# Mutating a minibinder against Vibrio 2-dehydropantoate 2-reductase

The target is 2-dehydropantoate 2-reductase from Vibrio, an enzyme of pantothenate biosynthesis, and the sequence used may be one domain of it. Its binding site combines an exposed strand, neighbouring helices with hydrophobic faces, and several loops.

Target sequence: MSHTGFGQTQVGPFNALGARCDFIADVFNHALAPVTWNPEIQQALWRKLAVNCAINPLTAIHQCANGALVAPEFTPIITAILDEVTAVMQAEAISGEAEALRDGVYQVIQATAANLSSMHQDVFHRRPTEIDFITGYVVRKGEQHGIATPVNSALYQQIKTLEQSWSKA

Starting binder, 86 residues: SDDDDETYEEREERIEEERERLREILEDALDDAGIDARLDPRLLPRFSEYEDEDVLVVVFLEVADIEDGDRTFVVLVMQDVKLRRR

Predicted complex (target, then binder):
């Protein structure tokens, strides 16, 4: 097994039917130990999504390091991003409070203040970003529930417009 | 350049190699167990805010219905990939 390979692996249900699949953790433990079954994996995913929704599009658009986002000018937009993510989480029956998500986001910003986000680097190098799987995922879920996500939708569209300007695909 | 000053392109290639390696390991384990499942490659996004520590790879795994006929069970695989420091 390569030491540059894999750290922790979690497997968990995406939906209620997936709760029957805890045997998958045992299957994967034969090949990729350790593997743990996390019945709350959706909460873990949505916390990661919230962080990336708050950091990645803004750093990519403004071409700044993560630490720049502590500037007061970003507080209203980060708050609005996370209010929308929280509303979608609640519709998905995933627990989460906007204040706790915000605290977690600022902890990541501080811990990675000198870092350039992966989306910043994709934009800098004119490569397609992962916006569809981050902000786009939240927007799509909001649409499925009839929940408006105007701030996340605007950020999504700004990044897509940048990408389209490079490739004309 | 060298491992100490990995370029953006070299880092992206290494991450893609680890994603492919993860896919192969998961598919082989499922095949060995006789489980009818499919990995959805469109759902392998990278969530990394730590340049040289963690890349979170998320995989949607569709497992064929085991007890309910045509129903498909969907699980998430969340894997931290450790990128080696120089």
């Amino acid at each position: 097994m390569s030491h540059t390979g894999f750290g922790q692996t979690q497997v968990g249900p995406f939906n209620a039917l997936g709760a029957r699949c805890d045997f998958i953790a045992d299957v994967f433990n034969h090949a990729l130990a350790p593997v743990t079954w996390n019945p709350e994996i959706q909460q873990a995913l949505w916390r990661k999504l919230a962080v990336n929704c708050a950091i990645n599009p803004l750093t990519a658009i403004h071409q700044c390091a993560n630490g720049a986002l502590v500037a007061p000018e970003f507080t209203p937009i980060i708050t609005a991003i996370l209010d929308e993510v929280t509303a979608v989480m609640q519709a998905e029956a995933i627990s989460g409070e906007a204040e706790a998500l915000r605290d977690g986001v600022y902890q990541v910003i501080q811990a990675t203040a000198a870092n350039l986000s992966s989306m910043h680097q994709d934009v800098f190098h004119r490569r397609p970003t992962e916006i569809d799987f981050i902000t786009g995922y939240v927007v799509r879920k909001g649409e499925q529930h009839g929940i408006a996500t105007p701030v996340n939708s605007a950020l999504y569209q700004q990044i897509k417009t940048l990408e389209q300007s490079w490739s004309k695909a | 350049s060298d491992d100490d000053d990995e370029t953006y392109e070299e880092r992206e290639e290494r991450i893609e190699e680890e994603r492919e390696r993860l896919r192969e390991i998961l598919e082989d384990a499922l095949d060995d167990a006789g489980i009818d499942a499919r990995l959805d490659p469109r759902l392998l996004p990278r969530f990394s805010e730590y340049e040289d520590e963690d890349v979170l790879v998320v995989v949607f795994l569709e497992v064929a219905d085991i007890e309910d006929g045509d129903r498909t069970f969907v699980v998430l695989v969340m894997q931290d990939v450790k990128l080696r420091r120089r």

The binder's fourth strand pairs with the target's backbone from Gly7 to Phe14. Its first helix lies against target Phe6 and Phe28, and its second strand runs past target Leu49 and Glu130. All structures here are modelled, and all effects on binding are computed from them rather than measured. Each mutant is made from, and compared with, the best design so far, called the reference.

## The second and fourth strands

The first mutant combines E49D and Y50F in the binder's second strand, where Glu49 grazes target Asn52 and Asn56, and Tyr50 grazes target Thr112 and Asn115. The prediction is a looser binder than the reference. Asp49 just reaches target Lys48, while Phe50 settles against a patch including target Val51, Ile55 and Val108. This added packing does not explain the decline, and the pair leaves neither mutation individually to blame.

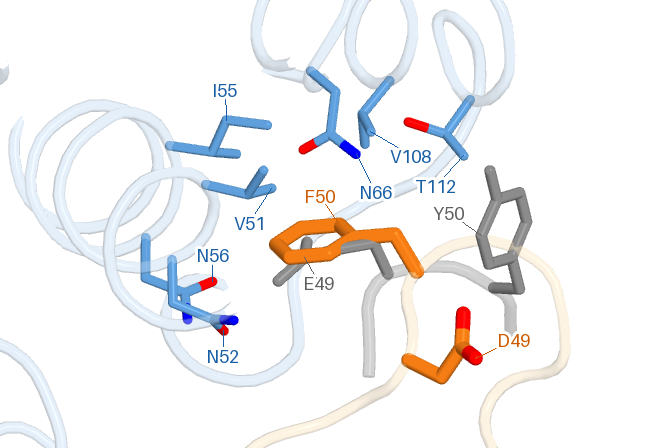
Y50F and E49D near target Val51, Asn52, Ile55 and Thr112, with old side chains gray, new ones orange and target residues blue. Here and below, any dashes link polar atoms that lie close in one sampled model; a bond that most other predictions lack is treated as absent in the text.

K82L replaces a fourth-strand lysine that lightly touches target Gly5 and Gly7. Modelled binding falls relative to the reference. Leu82 gains a backbone hydrogen bond with target Gly5, so the contacts offer no clear cause.

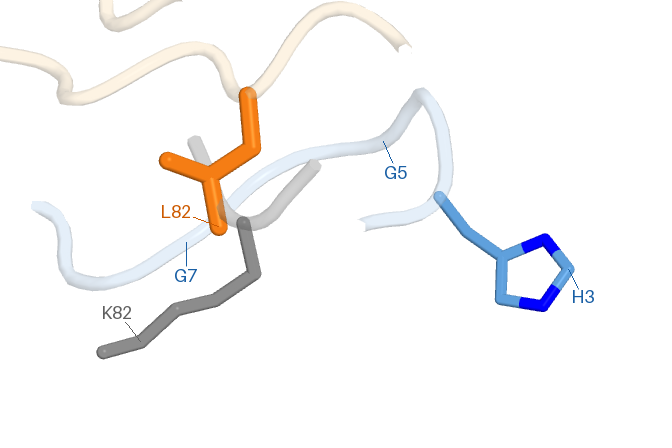
K82L beside target His3, Gly5 and Gly7.

D80E lengthens a fourth-strand aspartate whose backbone hydrogen-bonds with target Gly7 and Gln8. In the model, the mutant looks like a worse binder than the reference. Glu80 keeps the bond to Gln8 but loses the one to Gly7, suggesting that strand pairing loosens in this background.

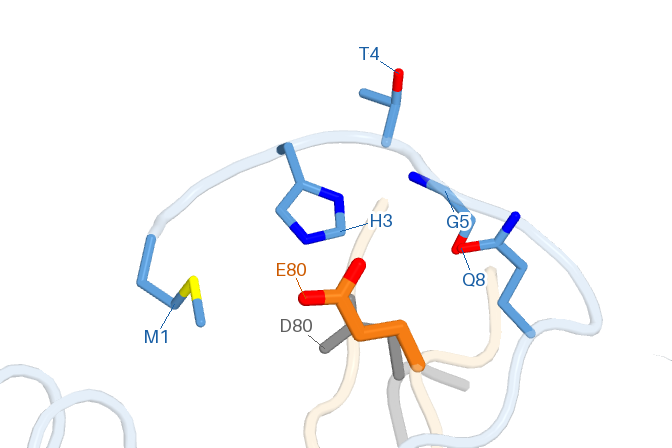
D80E with target His3, Thr4, Gly5 and Gln8.

Y50L puts leucine in place of the second-strand tyrosine that skims target Thr112 and Asn115. It produces far weaker predicted binding. The mutant cannot be placed reliably on the target, so its contacts are unknown. The tyrosine may support the binder's own sheet, since aromatic residues generally suit strands.

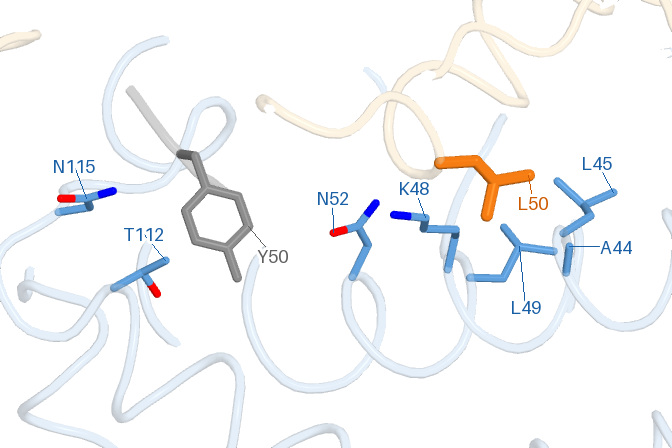
Y50L laid onto the reference pose, near target Lys48, Asn52, Thr112 and Asn115.

Q79A trims a fourth-strand glutamine that rests against target Phe6 and Thr9 and hydrogen-bonds to Thr9 and the Gly7 backbone. The computed outcome is a binder likely looser than the reference. Ala79 retains only the packing against Thr9, and a methyl group is probably too small to replace the rest.

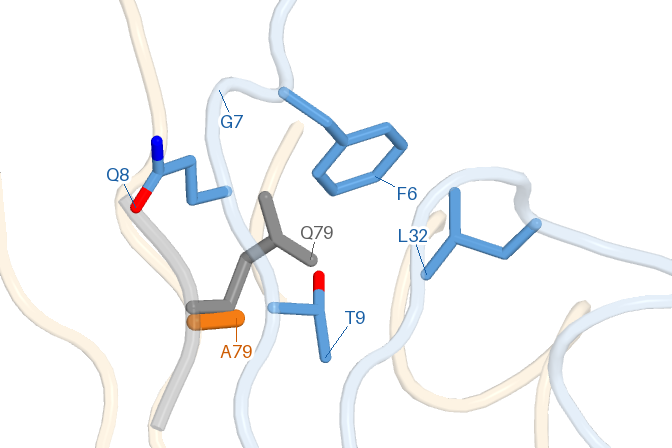
Q79A among target Phe6, Gly7, Thr9 and Leu32.

V74Q and V75A alter adjacent fourth-strand residues. Val74 meets target Phe14 through packing and backbone pairing, while Val75 contacts target Val11, Gly12 and Cys21. Per the model, binding drops far below that of the reference. No dependable pose emerges. Removing two strand-favoring valines and shrinking the hydrophobic side chain at 75 may undermine the pairing, though the effects are not separated.

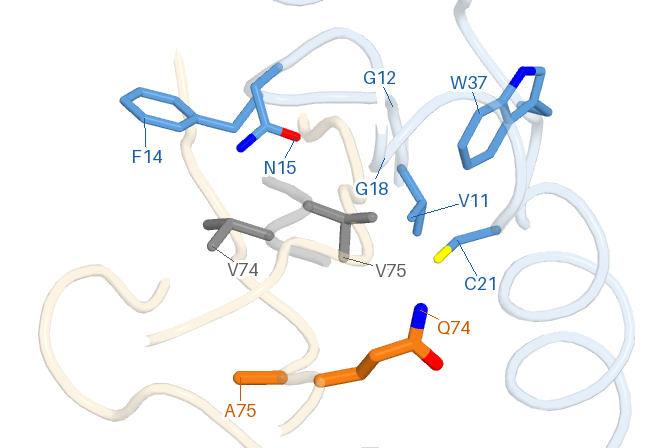
V74Q and V75A laid onto the reference pose, near target Val11, Gly12, Phe14 and Cys21.

P45V and V74E change both strands: Pro45 lies against target Phe133, and Val74 against target Phe14. This mutant looks like a better binder in the model and becomes the reference. Val45 contacts target Leu45, Leu49 and Tyr137, while Glu74 preserves the Phe14 interactions and adds a hydrogen bond to target Asn15. Valine may suit the strand and its hydrophobic surroundings better than proline, and glutamate offers the asparagine a polar partner. Either or both could account for the gain.

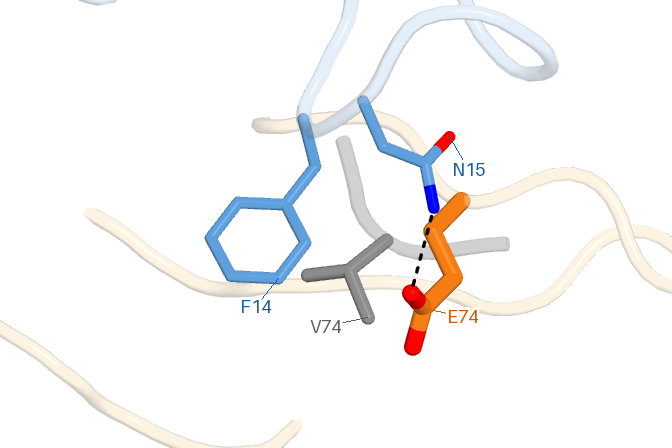
V74E beside target Phe14 and Asn15.

## Along the paired strand

T72Y enlarges a fourth-strand threonine in marginal contact with target Leu17. The result is much weaker predicted binding than the reference. Tyr72 finds no stable partner, and the binder shifts, losing the hydrogen bond from its Glu18 to target Thr4. The bulky ring may be hard to accommodate in the earlier pose.

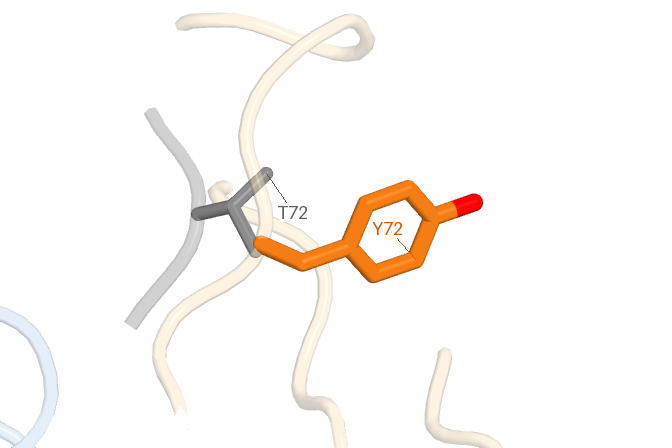
T72Y, with no target residue close enough to be drawn.

Q79M and K82R replace Gln79, which now rests only on target Thr9, and Lys82, whose backbone now pairs with target Gly5. The prediction is a binder on par with the reference, and neither mutation is kept. Met79 maintains the Thr9 contact, while Arg82 loses the backbone bond and brushes target His3, Thr4, Phe6 and Gly7. Together with Q79A, this suggests that size may matter more than polarity at 79, although the backgrounds differ.

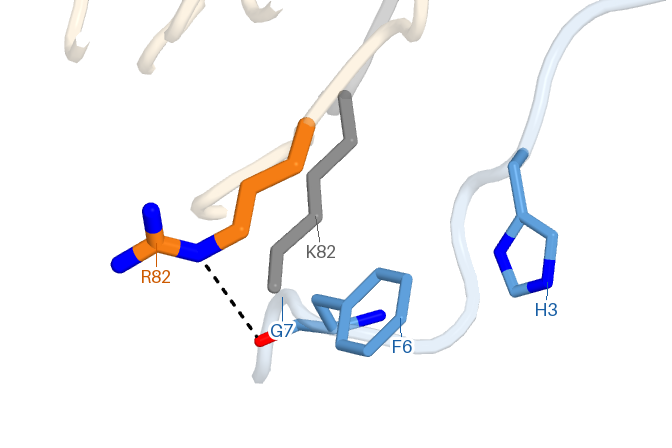
K82R near target His3, Phe6 and Gly7, with the old binder laid onto the new pose.

D80E is next made alongside the retained P45V and V74E, where Asp80 pairs with the backbone of target Gly7 and Gln8 and lies against Gly7. Modelled binding rises, and this mutant becomes the reference. Glu80 holds those contacts and adds a hydrogen bond to the Gln8 backbone. Elsewhere, binder Ile25, Leu43 and Arg71 gain packing against target Phe6, Phe14 and Leu17, respectively. Given the earlier decline with D80E, the extra reach appears useful when the strand pairing stays intact.

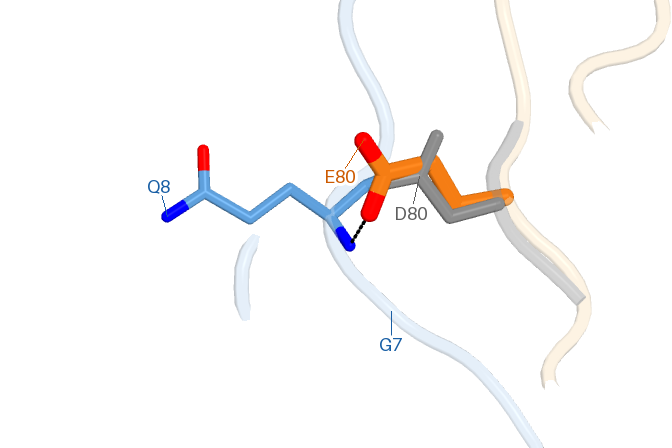
D80E beside target Gly7 and Gln8.

V75L enlarges the fourth-strand valine that now sits against target Cys21. The modelled mutant looks like a worse binder than the reference. Leu75 also reaches target Val11, Gly18, Ile24 and Trp37, but binder Leu43 leaves target Phe14, and binder Tyr50 loses a hydrogen bond to target Arg127. Valine may better match this space, with leucine gaining local contact at the expense of the wider fit.

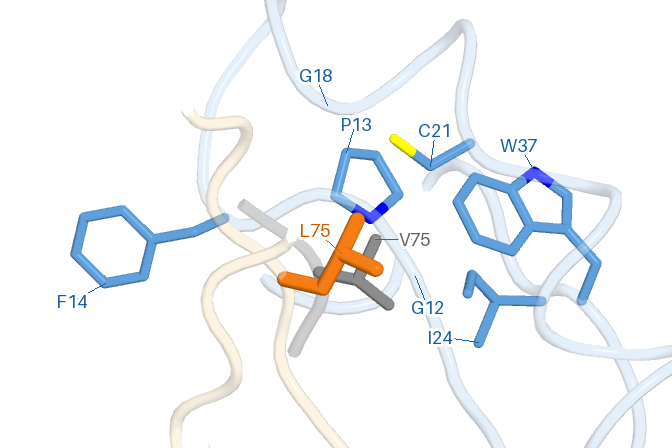
V75L among target Gly18, Cys21, Ile24 and Trp37.

## The first helix and the strand margins

A29D introduces a charge in the first helix, where Ala29 lightly touches target Val27 and Ala31. It produces weaker predicted binding. Asp29 presses against both residues and hydrogen-bonds to the backbone of target Phe28, while binder Phe47 loses contact with target Leu45 and Leu49. Burying a carboxylate on this nonpolar surface probably costs more than the bond returns.

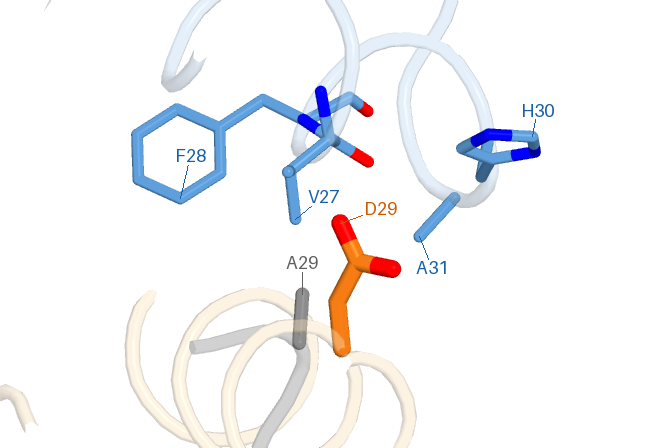
A29D near target Val27, Phe28 and Ala31.

S48L replaces a second-strand serine that hydrogen-bonds to target Ser118 and Glu130 through its backbone, and to Glu130 through its hydroxyl. The computed outcome is a looser binder than the reference. Leu48 keeps the Ser118 bond but merely rests against Glu130, likely depriving that carboxylate of a polar partner.

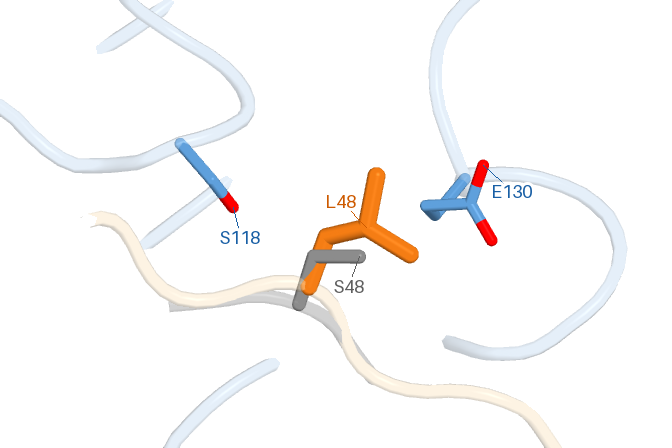
S48L beside target Ser118 and Glu130.

L26V shortens a first-helix leucine that contacts target Phe28 and Leu32. Per the model, binding moves down from the reference. Val26 reaches only Phe28, and binder Ile25 loses target Phe6. Leucine's length and greater preference for helices plausibly suit this hydrophobic patch better.

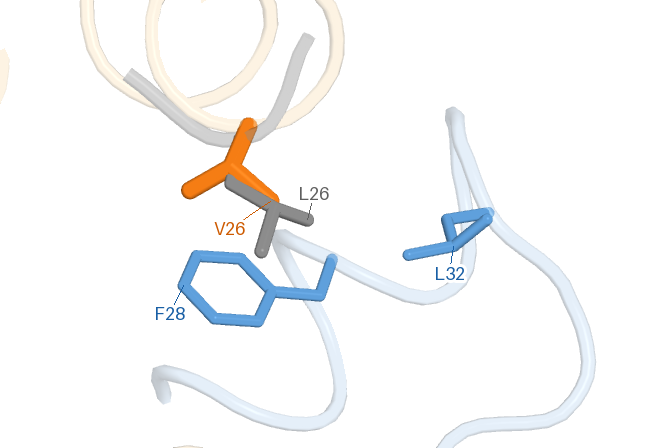
L26V with target Phe28 and Leu32.

K82L is now made where the Lys82 backbone pairs with target Gly5. In the model it looks neither better nor worse than the reference, and it is not kept. Leu82 loses that bond and only grazes target Gly5 and Phe6. The same mutation earlier gained the bond yet fared worse, so this bond seems not to decide the outcome.

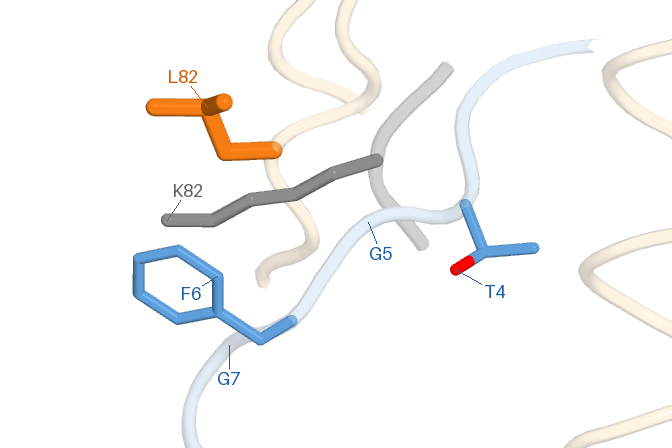
K82L near target Thr4, Gly5, Phe6 and Gly7.

E49D, on its own, shortens the second-strand glutamate that just reaches target Ser118. Predicted binding is essentially unaltered, and the reference stands. Asp49 skims target Ser117 and Ser118, consistent with a peripheral position that accepts either acid. This points tentatively to Y50F as the liability in the first mutant, although that background differed.

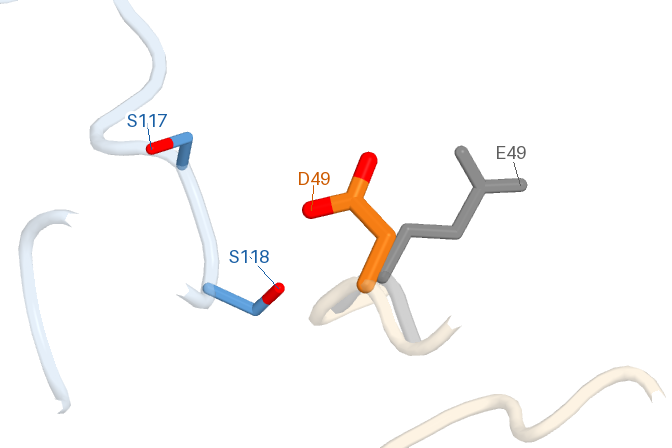
E49D beside target Ser117 and Ser118.

## The interface as a whole

The best design carries P45V, V74E and D80E. It is predicted to bind far better than the starting binder, and its interface is modelled with confidence.

Final sequence: SDDDDETYEEREERIEEERERLREILEDALDDAGIDARLDPRLLVRFSEYEDEDVLVVVFLEVADIEDGDRTFEVLVMQEVKLRRR

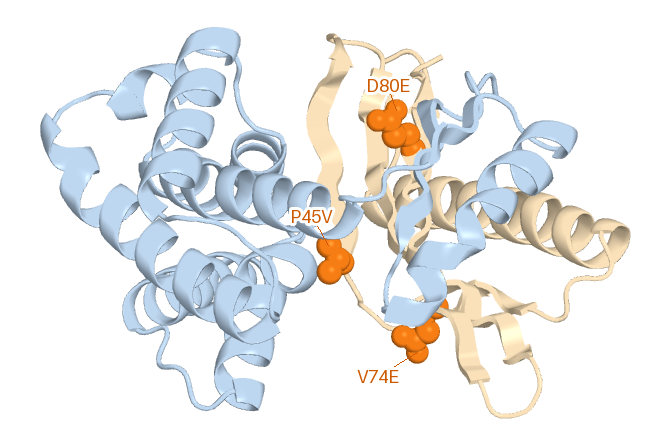
The final complex, with the target pale blue, the binder pale orange and the side chains from P45V, V74E and D80E as orange spheres.

The predictions favor a binder that pairs with the target's exposed strand through the backbones of positions 74, 76, 78 and 80. Glutamate at 74 and valine at 45 are favored as a pair, and glutamate at 80 helps with that pair present but hurts without it. Hydrophobic packing comes from binder Val75 at target Cys21, Leu26 across target Phe28 and Leu32, and the unvaried Phe47, Leu76 and Met78 on the target's helices. On the polar side, the models favor serine at 48 for target Glu130 and tyrosine at 50, which hydrogen-bonds to target Arg127 in the final design.

The predictions disfavor a bulky ring at binder position 72, an acid at 29, leucine at 48, 50 or 75, and shorter side chains at 26 or 79. Mutations at 49 and 82 bring no computed gain. Overall, they favor side chains that match the local size and polarity while preserving the strand pairing, since added contact alone does not reliably improve a design.